# Fitting antibody loops to a prevent-host-death family protein

This mostly helical site mixes nonpolar side chains with acidic and other polar groups, so a binder must cover greasy surface without stranding buried charges. The target is a prevent-host-death family protein from Methylobacteriaceae, and the binder is an antibody Fv. All structures and outcomes here are computed, and none rests on a binding measurement.

Target: MSFRDLPTLVTRREEAVTLLEAIATGVDEAELAPFLTALMTYEAEQAAAIMRGSGNEMSVRVQLGALLAEAGLVTQDEVFAALEARHALGRGEAA

Starting Fv: VH: EVQLVESGGGLVQPDGSLRLSCAVSGYSILSNGWFNWIRQTPGKGLEWVASVEAGDSKSYNPSVKGRITISRDGSKNTFYLQMNSLRAEDTAVYYCAKFPFFNFPDYSDVWGQGTLVTVSS VL: DIQLTQSPSSLSASVGDRVTITCRASKSISLDGYNFLNWYQQKPGRAPKLLIYAADNLQSGVPSRFSGSGSGTDFTLTISSLQPEDFATYYCQQDYGSYRTFGQGTKVEIK

Modelled complex:
């Protein structure tokens, strides 16, 4: 499955893994933002509550990873691996 | 409101076994979340022991791996810590706790009251 | 394995004193602009209580005399004017990844 084939609302592990791979390989946050918006909207509709927490400006990448892990679609370690790989690209340290 | 209540602590002999329970109310342990066991001793302070994530991924402190197993039972909304081959160094107050990931979407950790495990000869 | 080392291990202070506690991580626990470090207060016989999350965010209901700072590997908790209810043990805690560690604690005692 490629990033371009993803549904905007990600609900399956295969889709979540593909989205983490897109993060790891440096897909721009503007292209990631619709996925975050869909997940936040879905949770608001399901939970009636809820999207507050950290008052920090988290990146789209961090927020997206957090929601995918909270849903159990990926592990916390998989999220950190993707974010670390993306960070290494920003420093010119891609492996 | 989410509440966590530990049980199953007590006195146990070296090389013995003990199962701790954490009963969860106000939240499904299978839906979302990150459930943890943390223990505390006067000498080592707070020590993370094990966790289970919503997708059933489990993680263990290397110091206890192979002797300790975390598990959960959705029908009872309870997660467990099975401790085998117990040693004096396992003597501690054991807490269960629910943590959010990345403090997002809401940082709201919940701790139980703690249950004492004493390993003595 | 991320180790957290707190300093000092204990201190004696008077009401009104400014108290500073440091926490050093064995590797960077900052990623993508987020600091994976929390501060807890614990009194005897009670579970730890969250004071500060993500290095510098004050948890709801915590007095403004508590503050946090730092990034990367070096973090600080400050109590600007120590009050009688602040005599406790303080722990830093990292949540980088699925494996948490706590500092050894800093006991703040009345002089």
């Amino acid at each position: 499955m490629s990033f371009r084939d993803l549904p905007t609302l990600v609900t399956r592990r295969e889709e979540a893994v593909t989205l983490l791979e897109a993060i790891a390989t440096g897909v721009d946050e503007a292209e990631l933002a619709p996925f975050l918006t869909a997940l936040m909207t879905y949770e608001a509709e399901q939970a009636a509550a809820i999207m507050r927490g950290s008052g920090n400006e988290m990146s789209v990448r961090v927020q997206l990873g957090a929601l995918l892990a909270e849903a159990g679609l990926v592990t916390q370690d998989e999220v950190f691996a993707a974010l670390e790989a993306r960070h290494a690209l920003g420093r010119g340290e891609a492996a | 409101e989410v509440q966590l209540v530990e049980s199953g602590g007590g006195l146990v002999q070296p090389d013995g076994s003990l199962r701790l329970s954490c009963a969860v109310s106000g939240y499904s342990i299978l839906s979302n979340g990150w459930f943890n066991w943390i223990r505390q001793t006067p000498g080592k302070g707070l020590e993370w022991v094990a966790s289970v994530e919503a997708g059933d991924s489990k993680s263990y402190n290397p110091s206890v791996k192979g002797r300790i197993t975390i598990s959960r039972d959705g029908s009872k909304n309870t997660f467990y810590l099975q401790m085998n081959s117990l040693r004096a160094e396992d003597t501690a107050v054991y807490y269960c706790a629910k943590f959010p990931f990345f403090n997002f979407p809401d940082y709201s950790d919940v701790w139980g009251q703690g249950t004492l495990v004493t390993v003595s000869s | 394995d991320i180790q957290l080392t707190q300093s000092p291990s204990s201190l004696s202070a008077s009401v009104g004193d400014r108290v500073t506690i440091t926490c050093r991580a064995s590797k960077s626990i900052s990623l993508d602009g987020y600091n994976f470090l929390n501060w807890y207060q614990q009194k005897p016989g009670r579970a730890p209580k969250l004071l500060i999350y993500a290095a510098d965010n004050l948890q709801s209901g915590v007095p403004s005399r508590f503050s946090g700072s730092g990034s990367g590997t070096d973090f600080t908790l400050t109590i600007s004017s120590l009050q009688p209810e602040d005599f406790a043990t303080y722990y830093c805690q990292q949540d980088y990844g699925s494996y948490r560690t706590f500092g050894q604690g800093t006991k703040v005692e009345i002089k």

H: and L: mark the binder's heavy and light chains, while target residues have no prefix. Numbering is sequential along each chain. Each design modifies the incumbent, the best design so far, and is compared with it; replacements carry forward only when a design becomes the incumbent.

## The light-chain contacts and neighbouring loops

The first design, L:Tyr96Phe, removes the hydroxyl from a CDR-L3 tyrosine that lies against Phe80 and hydrogen-bonds to Glu84. It ranks far worse. No reliable pose emerges, which suggests that the bond to Glu84 helps anchor the light chain.

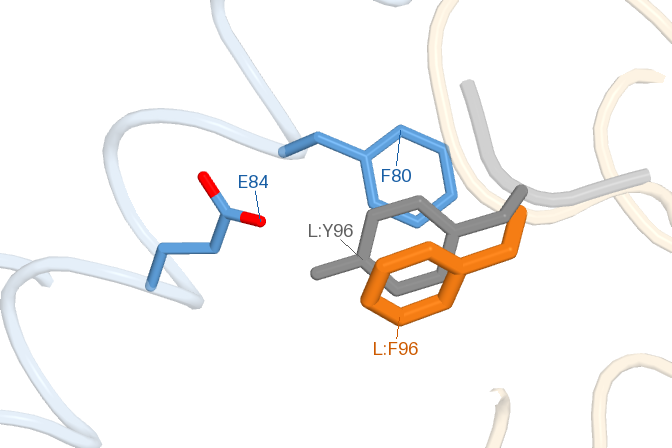
L:Tyr96Phe is shown beside Phe80 and Glu84, with the old side chain gray, the new one orange and target residues blue. Here and below, any dashes link polar atoms that lie close in one sampled model; some don't hold up in repeat predictions, and the text doesn't count them.

H:Asn103Thr + H:Asp106Pro + L:Gly97Ser alters both CDR3 loops. H:Asn103 has no steady contact, H:Asp106 grazes Ile50 and Arg52, and L:Gly97 skims Gln76, Asp77 and Phe80. The combination is predicted to weaken binding greatly. The Fv cannot be placed with confidence, perhaps because adding proline or removing glycine restricts loop shape.

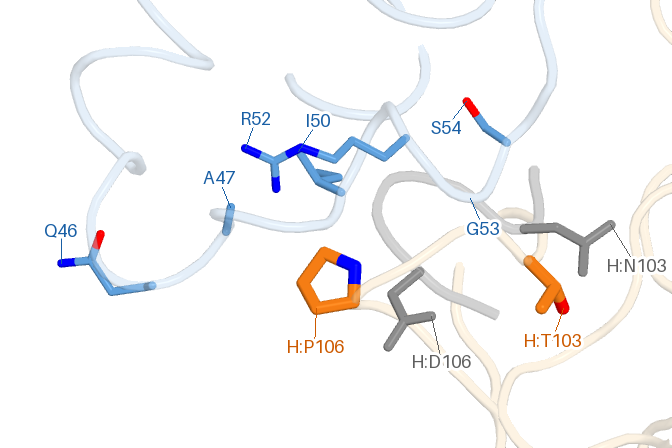
H:Asp106Pro and H:Asn103Thr appear near Gln46, Ile50 and Arg52.

In CDR-L1, L:Asp32Asn + L:Phe36Tyr neutralizes an aspartate that bonds to Ser59 and Arg61, and adds a hydroxyl to a ring touching Phe80. This design is far inferior by the score and has no dependable pose. Losing the Arg61 salt bridge is a plausible cause, although the hydroxyl could also interfere.

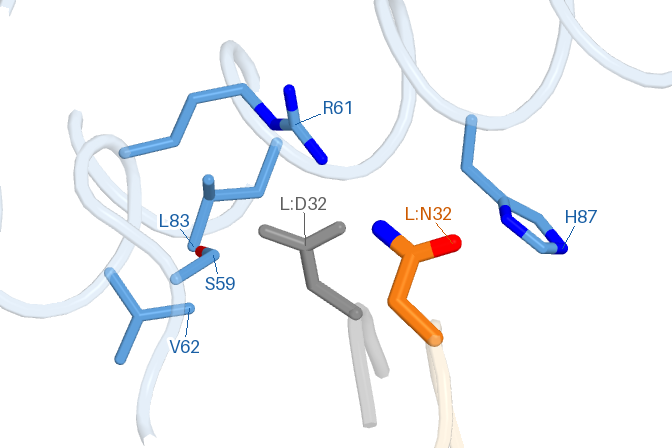
L:Asp32Asn is overlaid on the incumbent's pose near Ser59, Arg61 and Val62.

L:Tyr34Val shrinks a side chain resting on Met58. The design ranks about level, and the incumbent stays. Valine touches both Met58 and Val62, so a small nonpolar group seems sufficient here.

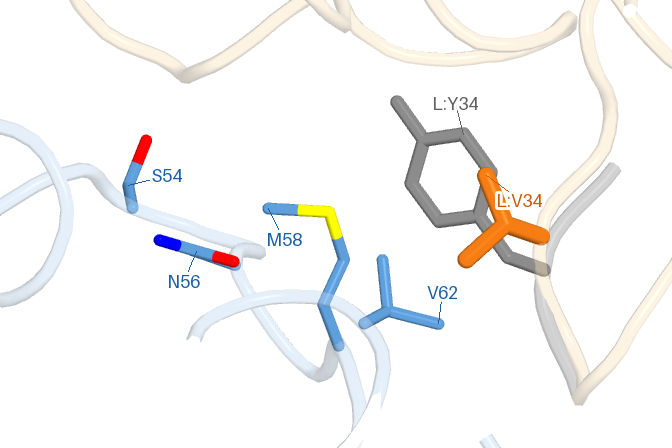
L:Tyr34Val is drawn with Ser54, Asn56, Met58 and Val62.

H:Gly55Ser + L:Asp32Glu + L:Asp95Ser lengthens the acid paired with Arg61; H:Gly55 and L:Asp95 only brush Gly72 and Phe80, respectively. The set is predicted to strengthen binding and becomes the incumbent. L:Glu32 keeps the bonds to Ser59 and Arg61, reaches Leu83 and, in this model, avoids the aspartate's close approach to Glu29. H:Ser55 settles against Gly72, while L:Ser95 remains marginal. Added packing or eased repulsion may help, but no replacement can be credited alone.

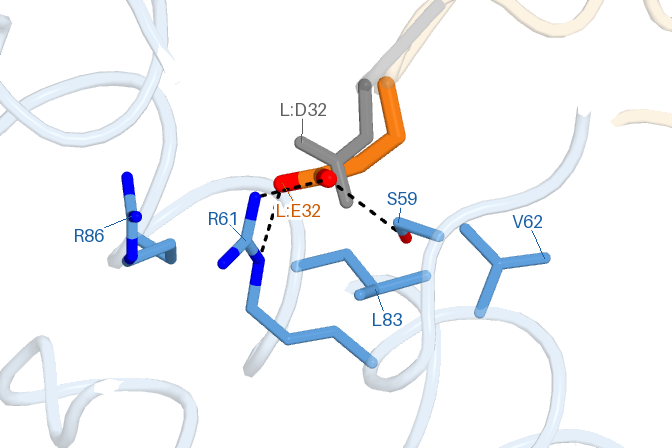
L:Asp32Glu is shown among Ser59, Arg61, Val62 and Leu83.

## CDR-H3 and its surroundings

H:Phe101Gly deletes a ring lying across Ala66, Ala69, Glu70, Gln76, Val79 and Phe80. Predicted binding is essentially unchanged, so phenylalanine stays. Glycine retains the backbone hydrogen bond to Glu70, and both it and L:Arg100 gain bonds to Gln76, possibly offsetting the lost packing.

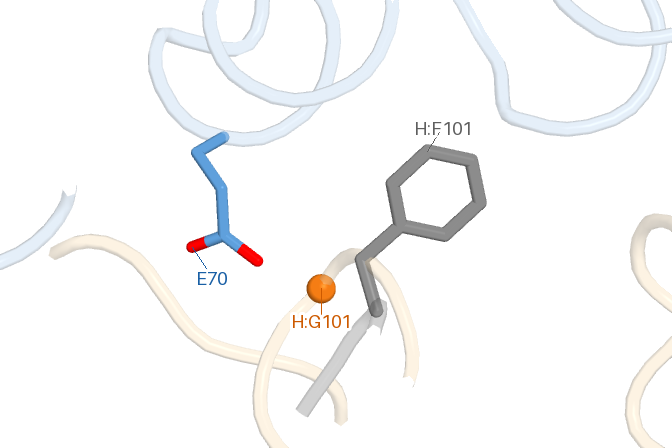
H:Phe101Gly appears beside Glu70, with the old binder overlaid on the new pose.

H:Ala54Arg + H:Phe102Leu changes an alanine skimming Ala69 through Gly72 and a ring covering Met58, Val62 and Ala66. The pair ranks better and takes over as incumbent. Leucine covers the same patch, while arginine adds a salt bridge to Glu43, a hydrogen bond to the Glu70 backbone and packing against Ala71 and Gly72. These additions could explain the gain, though neither replacement is tested alone.

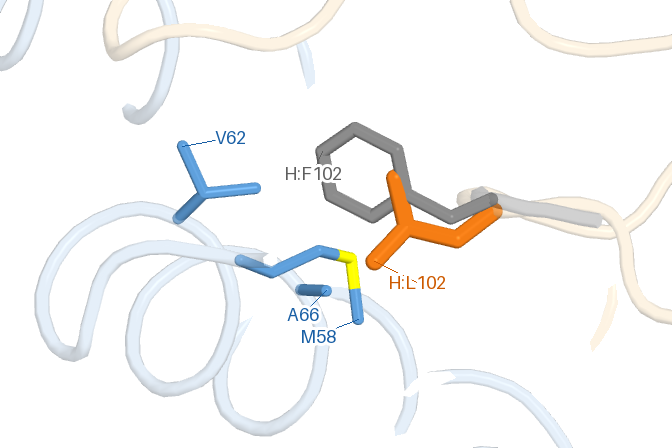
H:Phe102Leu faces Met58, Val62 and Ala66.

H:Phe104Val + L:Leu31Gln involves two patches: the phenylalanine spans Ala49, Ile50, Gly53, Ser54 and Met58, and the leucine meets Leu83, Glu84 and His87. This is predicted to diminish binding sharply. Both new residues make only glancing contact, and H:Arg54 loses its bonds to Glu43 and Glu70. Valine may be too short, glutamine too polar, or both.

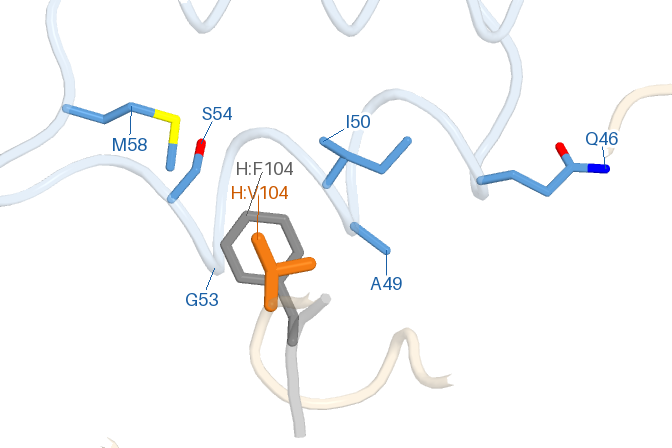
H:Phe104Val is drawn with Ala49, Ile50, Gly53 and Met58.

H:Tyr107Asn + L:Ser95Leu + L:Tyr96His replaces a serine grazing Phe80 and two tyrosines. H:Tyr107 touches Gln46 and Ala49 and bonds to Glu70, while L:Tyr96 engages Phe80 and Glu84. The design ranks far worse. In a shifted pose, asparagine merely brushes Arg52, and histidine keeps the Glu84 bond but leaves Phe80. Lost aromatic packing probably contributes.

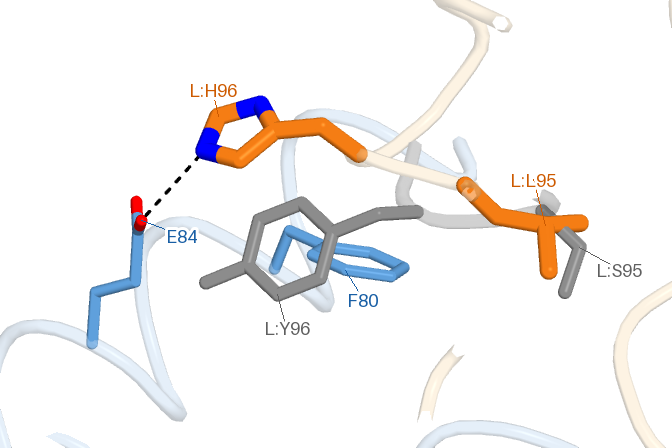
L:Tyr96His and L:Ser95Leu are shown with Phe80 and Glu84.

In H:Ser55Leu + H:Ser57Pro + H:Phe101Leu, the outgoing serines touch Gly72 and Thr75, respectively, and the ring lies between Ala66 and Phe80. The result is inferior by the score. H:Leu55 spreads along Gly72 to Thr75, but the pose moves, H:Leu101 covers less surface and H:Arg54 loses its bonds to Glu43 and Glu70. Since glycine is tolerated at H:101, distortion of CDR-H2 may matter more than the missing ring.

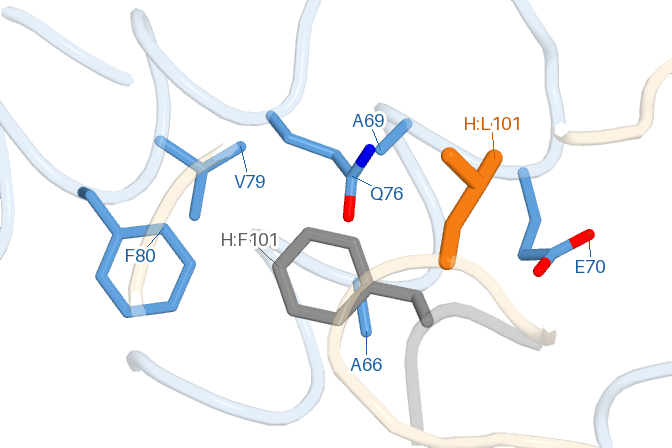
H:Phe101Leu sits among Ala69, Glu70, Gln76 and Phe80.

H:Leu102Gln + H:Phe104Trp + L:Phe36Asp makes the contact with Met58, Val62 and Ala66 polar, enlarges the ring on Ile50 and swaps a ring on Phe80 for an acid. It is predicted to weaken binding severely. No trustworthy pose results; burying polar groups on nonpolar surface is a likely cost, and tryptophan may add crowding.

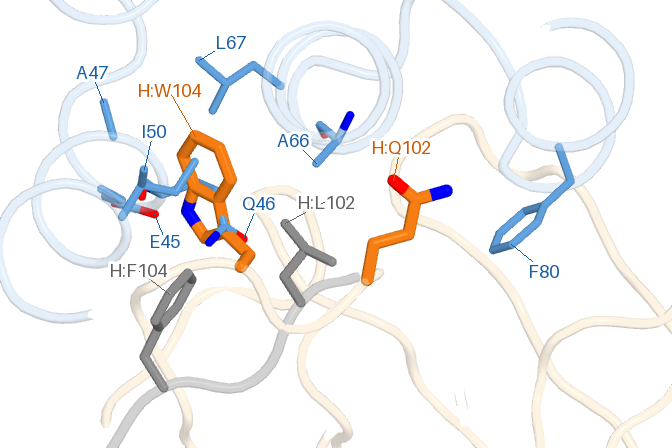
H:Phe104Trp and H:Leu102Gln are overlaid on the incumbent's pose near Ile50, Ala66 and Leu67.

H:Tyr107Lys exchanges the ring that touches Gln46 and Ala49 and bonds to Glu70 for a flexible cation. It ranks worse. Lysine forms a salt bridge with Glu70 but gives up Gln46, and H:Arg54 parts from Glu43. Charge pairing apparently cannot replace the tyrosine's fit.

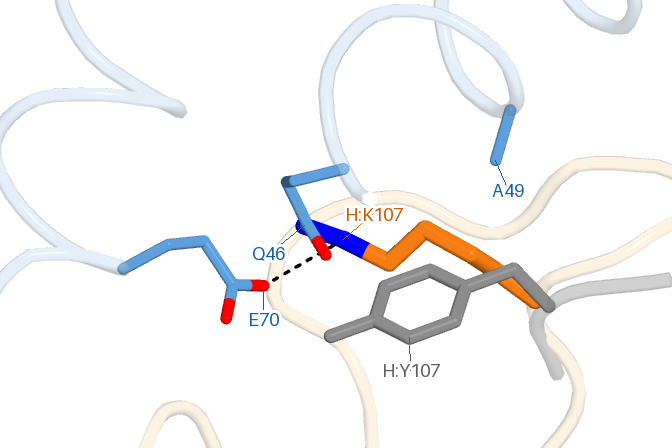
H:Tyr107Lys appears with Gln46, Ala49 and Glu70.

H:Glu53Leu + H:Phe101Tyr + H:Tyr107Asn changes a glutamate bonded to the Gln76 backbone and two aromatic residues that engage Glu70. By the score, it is far inferior. The pose shifts: leucine scarcely reaches the target, H:Tyr101 lies on Ile50 and Glu70, and asparagine bonds to the Gly53 backbone. Lost hydrogen bonds to Gln76 and Glu70 may let the heavy chain slide.

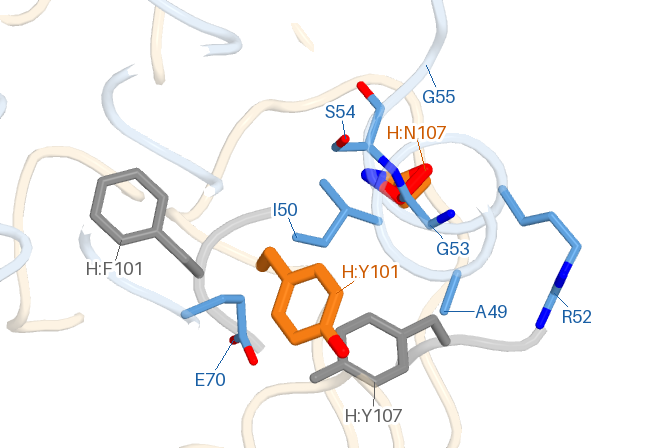
H:Phe101Tyr and H:Tyr107Asn are drawn with Ile50, Gly53 and Glu70.

## Around Thr75, Gln76 and Asp77

H:Trp34Ile trims a bulky CDR-H1 residue that leans on Gln76. This is predicted to boost binding, and the design becomes the incumbent. Isoleucine keeps the contact, L:Arg100 gains a hydrogen bond to Gln76 and H:Tyr107 reaches Ala47, although H:Arg54 loses its bridge to Glu43. The smaller side chain may let nearby loops seat better.

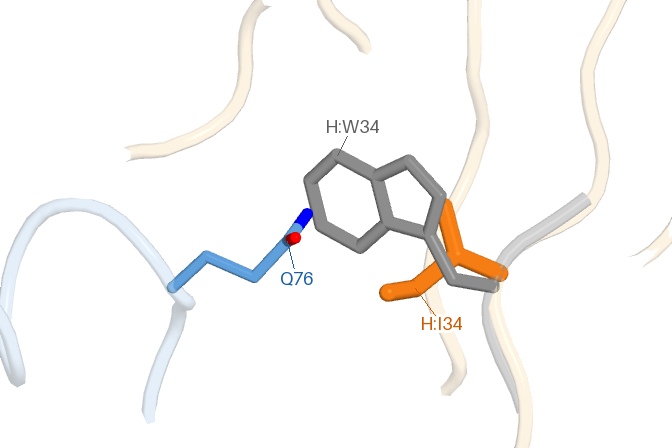
H:Trp34Ile is shown next to Gln76.

H:Ser57His enlarges a CDR-H2 residue touching Thr75. The ranking hardly moves, and serine is retained. Histidine makes the same contact, suggesting spare room but little to gain.

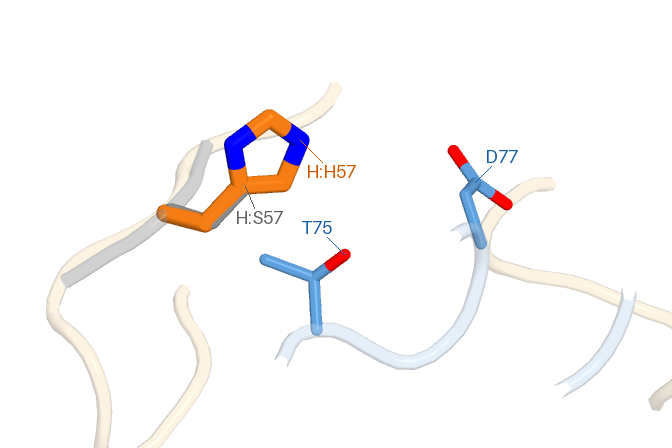
H:Ser57His appears beside Thr75 and Asp77.

H:Ile34Leu + H:Phe104Leu alters the branching beside Gln76 and removes a ring now covering Ile50, Met51, Ser54 and Met58. The pair is predicted to diminish binding. H:Leu34 only grazes Gln76, and H:Leu104 retains just Ile50. Thinner packing at either site probably outweighs a new salt bridge between H:Asp106 and Arg52.

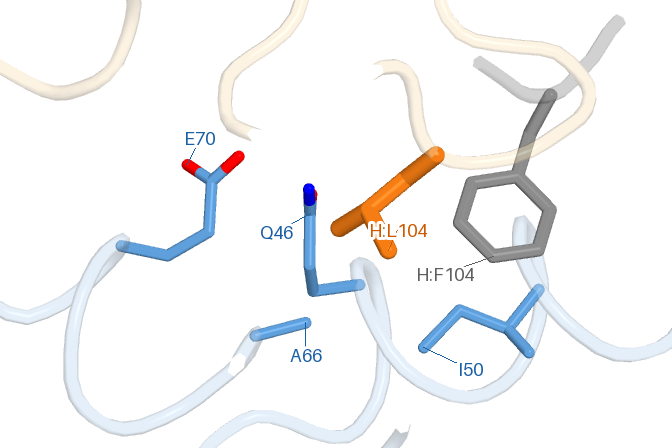
H:Phe104Leu is shown near Gln46, Ile50 and Ala66, with the old binder overlaid on the new pose.

L:Ser98Lys replaces a serine that touches Gln76 and hydrogen-bonds to Asp77 through both backbone and side chain. It ranks far worse. Lysine forms a salt bridge with Asp77, but those hydrogen bonds vanish and H:Phe104 leaves Met51 and Ser54. The long side chain may disturb how the whole Fv sits.

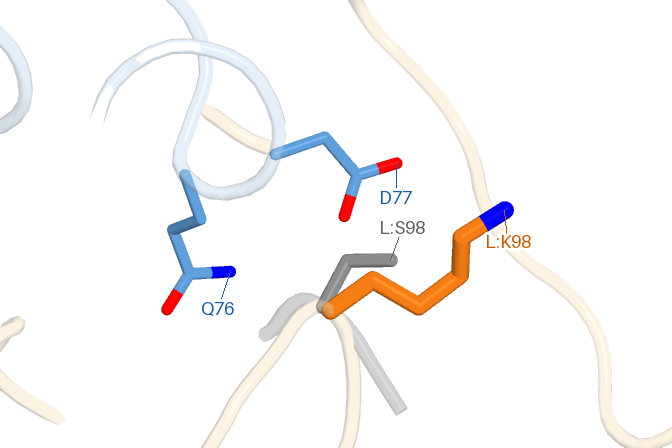
L:Ser98Lys is drawn with Gln76 and Asp77.

L:Ser98Arg puts a guanidinium group in place of the same Asp77-bonded hydroxyl. It is predicted to weaken binding greatly. Arginine likewise trades the hydrogen bonds for a salt bridge, with the same losses at H:Phe104. Asp77 appears to suit a short donor at this position better than a long cation.

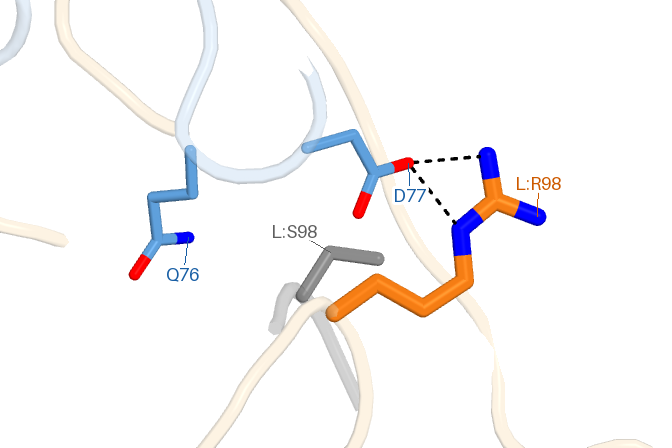
L:Ser98Arg is shown beside Gln76 and Asp77.

## The whole interface

The best design overall carries H:Trp34Ile + H:Ala54Arg + H:Gly55Ser + H:Phe102Leu + L:Asp32Glu + L:Asp95Ser. It ranks far better than the start, and its interface is modelled with confidence.

Final Fv: VH: EVQLVESGGGLVQPDGSLRLSCAVSGYSILSNGIFNWIRQTPGKGLEWVASVERSDSKSYNPSVKGRITISRDGSKNTFYLQMNSLRAEDTAVYYCAKFPFLNFPDYSDVWGQGTLVTVSS VL: DIQLTQSPSSLSASVGDRVTITCRASKSISLEGYNFLNWYQQKPGRAPKLLIYAADNLQSGVPSRFSGSGSGTDFTLTISSLQPEDFATYYCQQSYGSYRTFGQGTKVEIK

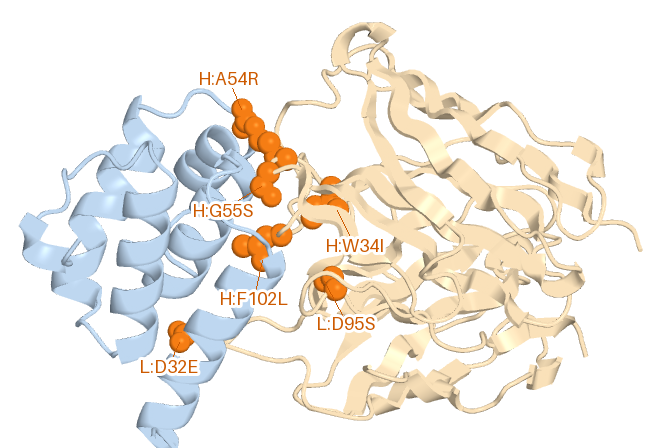
The final complex shows the target in pale blue, the binder in pale orange and side chains that differ from the start as orange spheres.

On the light chain, the predictions favor precise hydrogen bonds to the target's acids: tyrosine at L:96 for Glu84 and Phe80, and serine at L:98 for Asp77. Combined replacements suggest, less firmly, glutamate at L:32 for Arg61, leucine at L:31 by Leu83 and phenylalanine at L:36 on Phe80.

On the heavy chain, they favor tyrosine at H:107 for Gln46 and Glu70, and isoleucine over tryptophan at H:34 beside Gln76. Again from combined replacements, they lean toward phenylalanine at H:104 over Ile50 and Met58, a nonpolar H:102 and glutamate at H:53 for Gln76. The same holds for arginine at H:54, which pairs with Glu45 in the final model.

There is latitude at L:34, H:57 and even the extensively packed H:101, which accept valine, histidine and glycine, respectively, with little predicted change. The predictions discourage putting polar groups on the nonpolar patches, and trading a well-placed hydroxyl for a positive charge simply because its partner is acidic.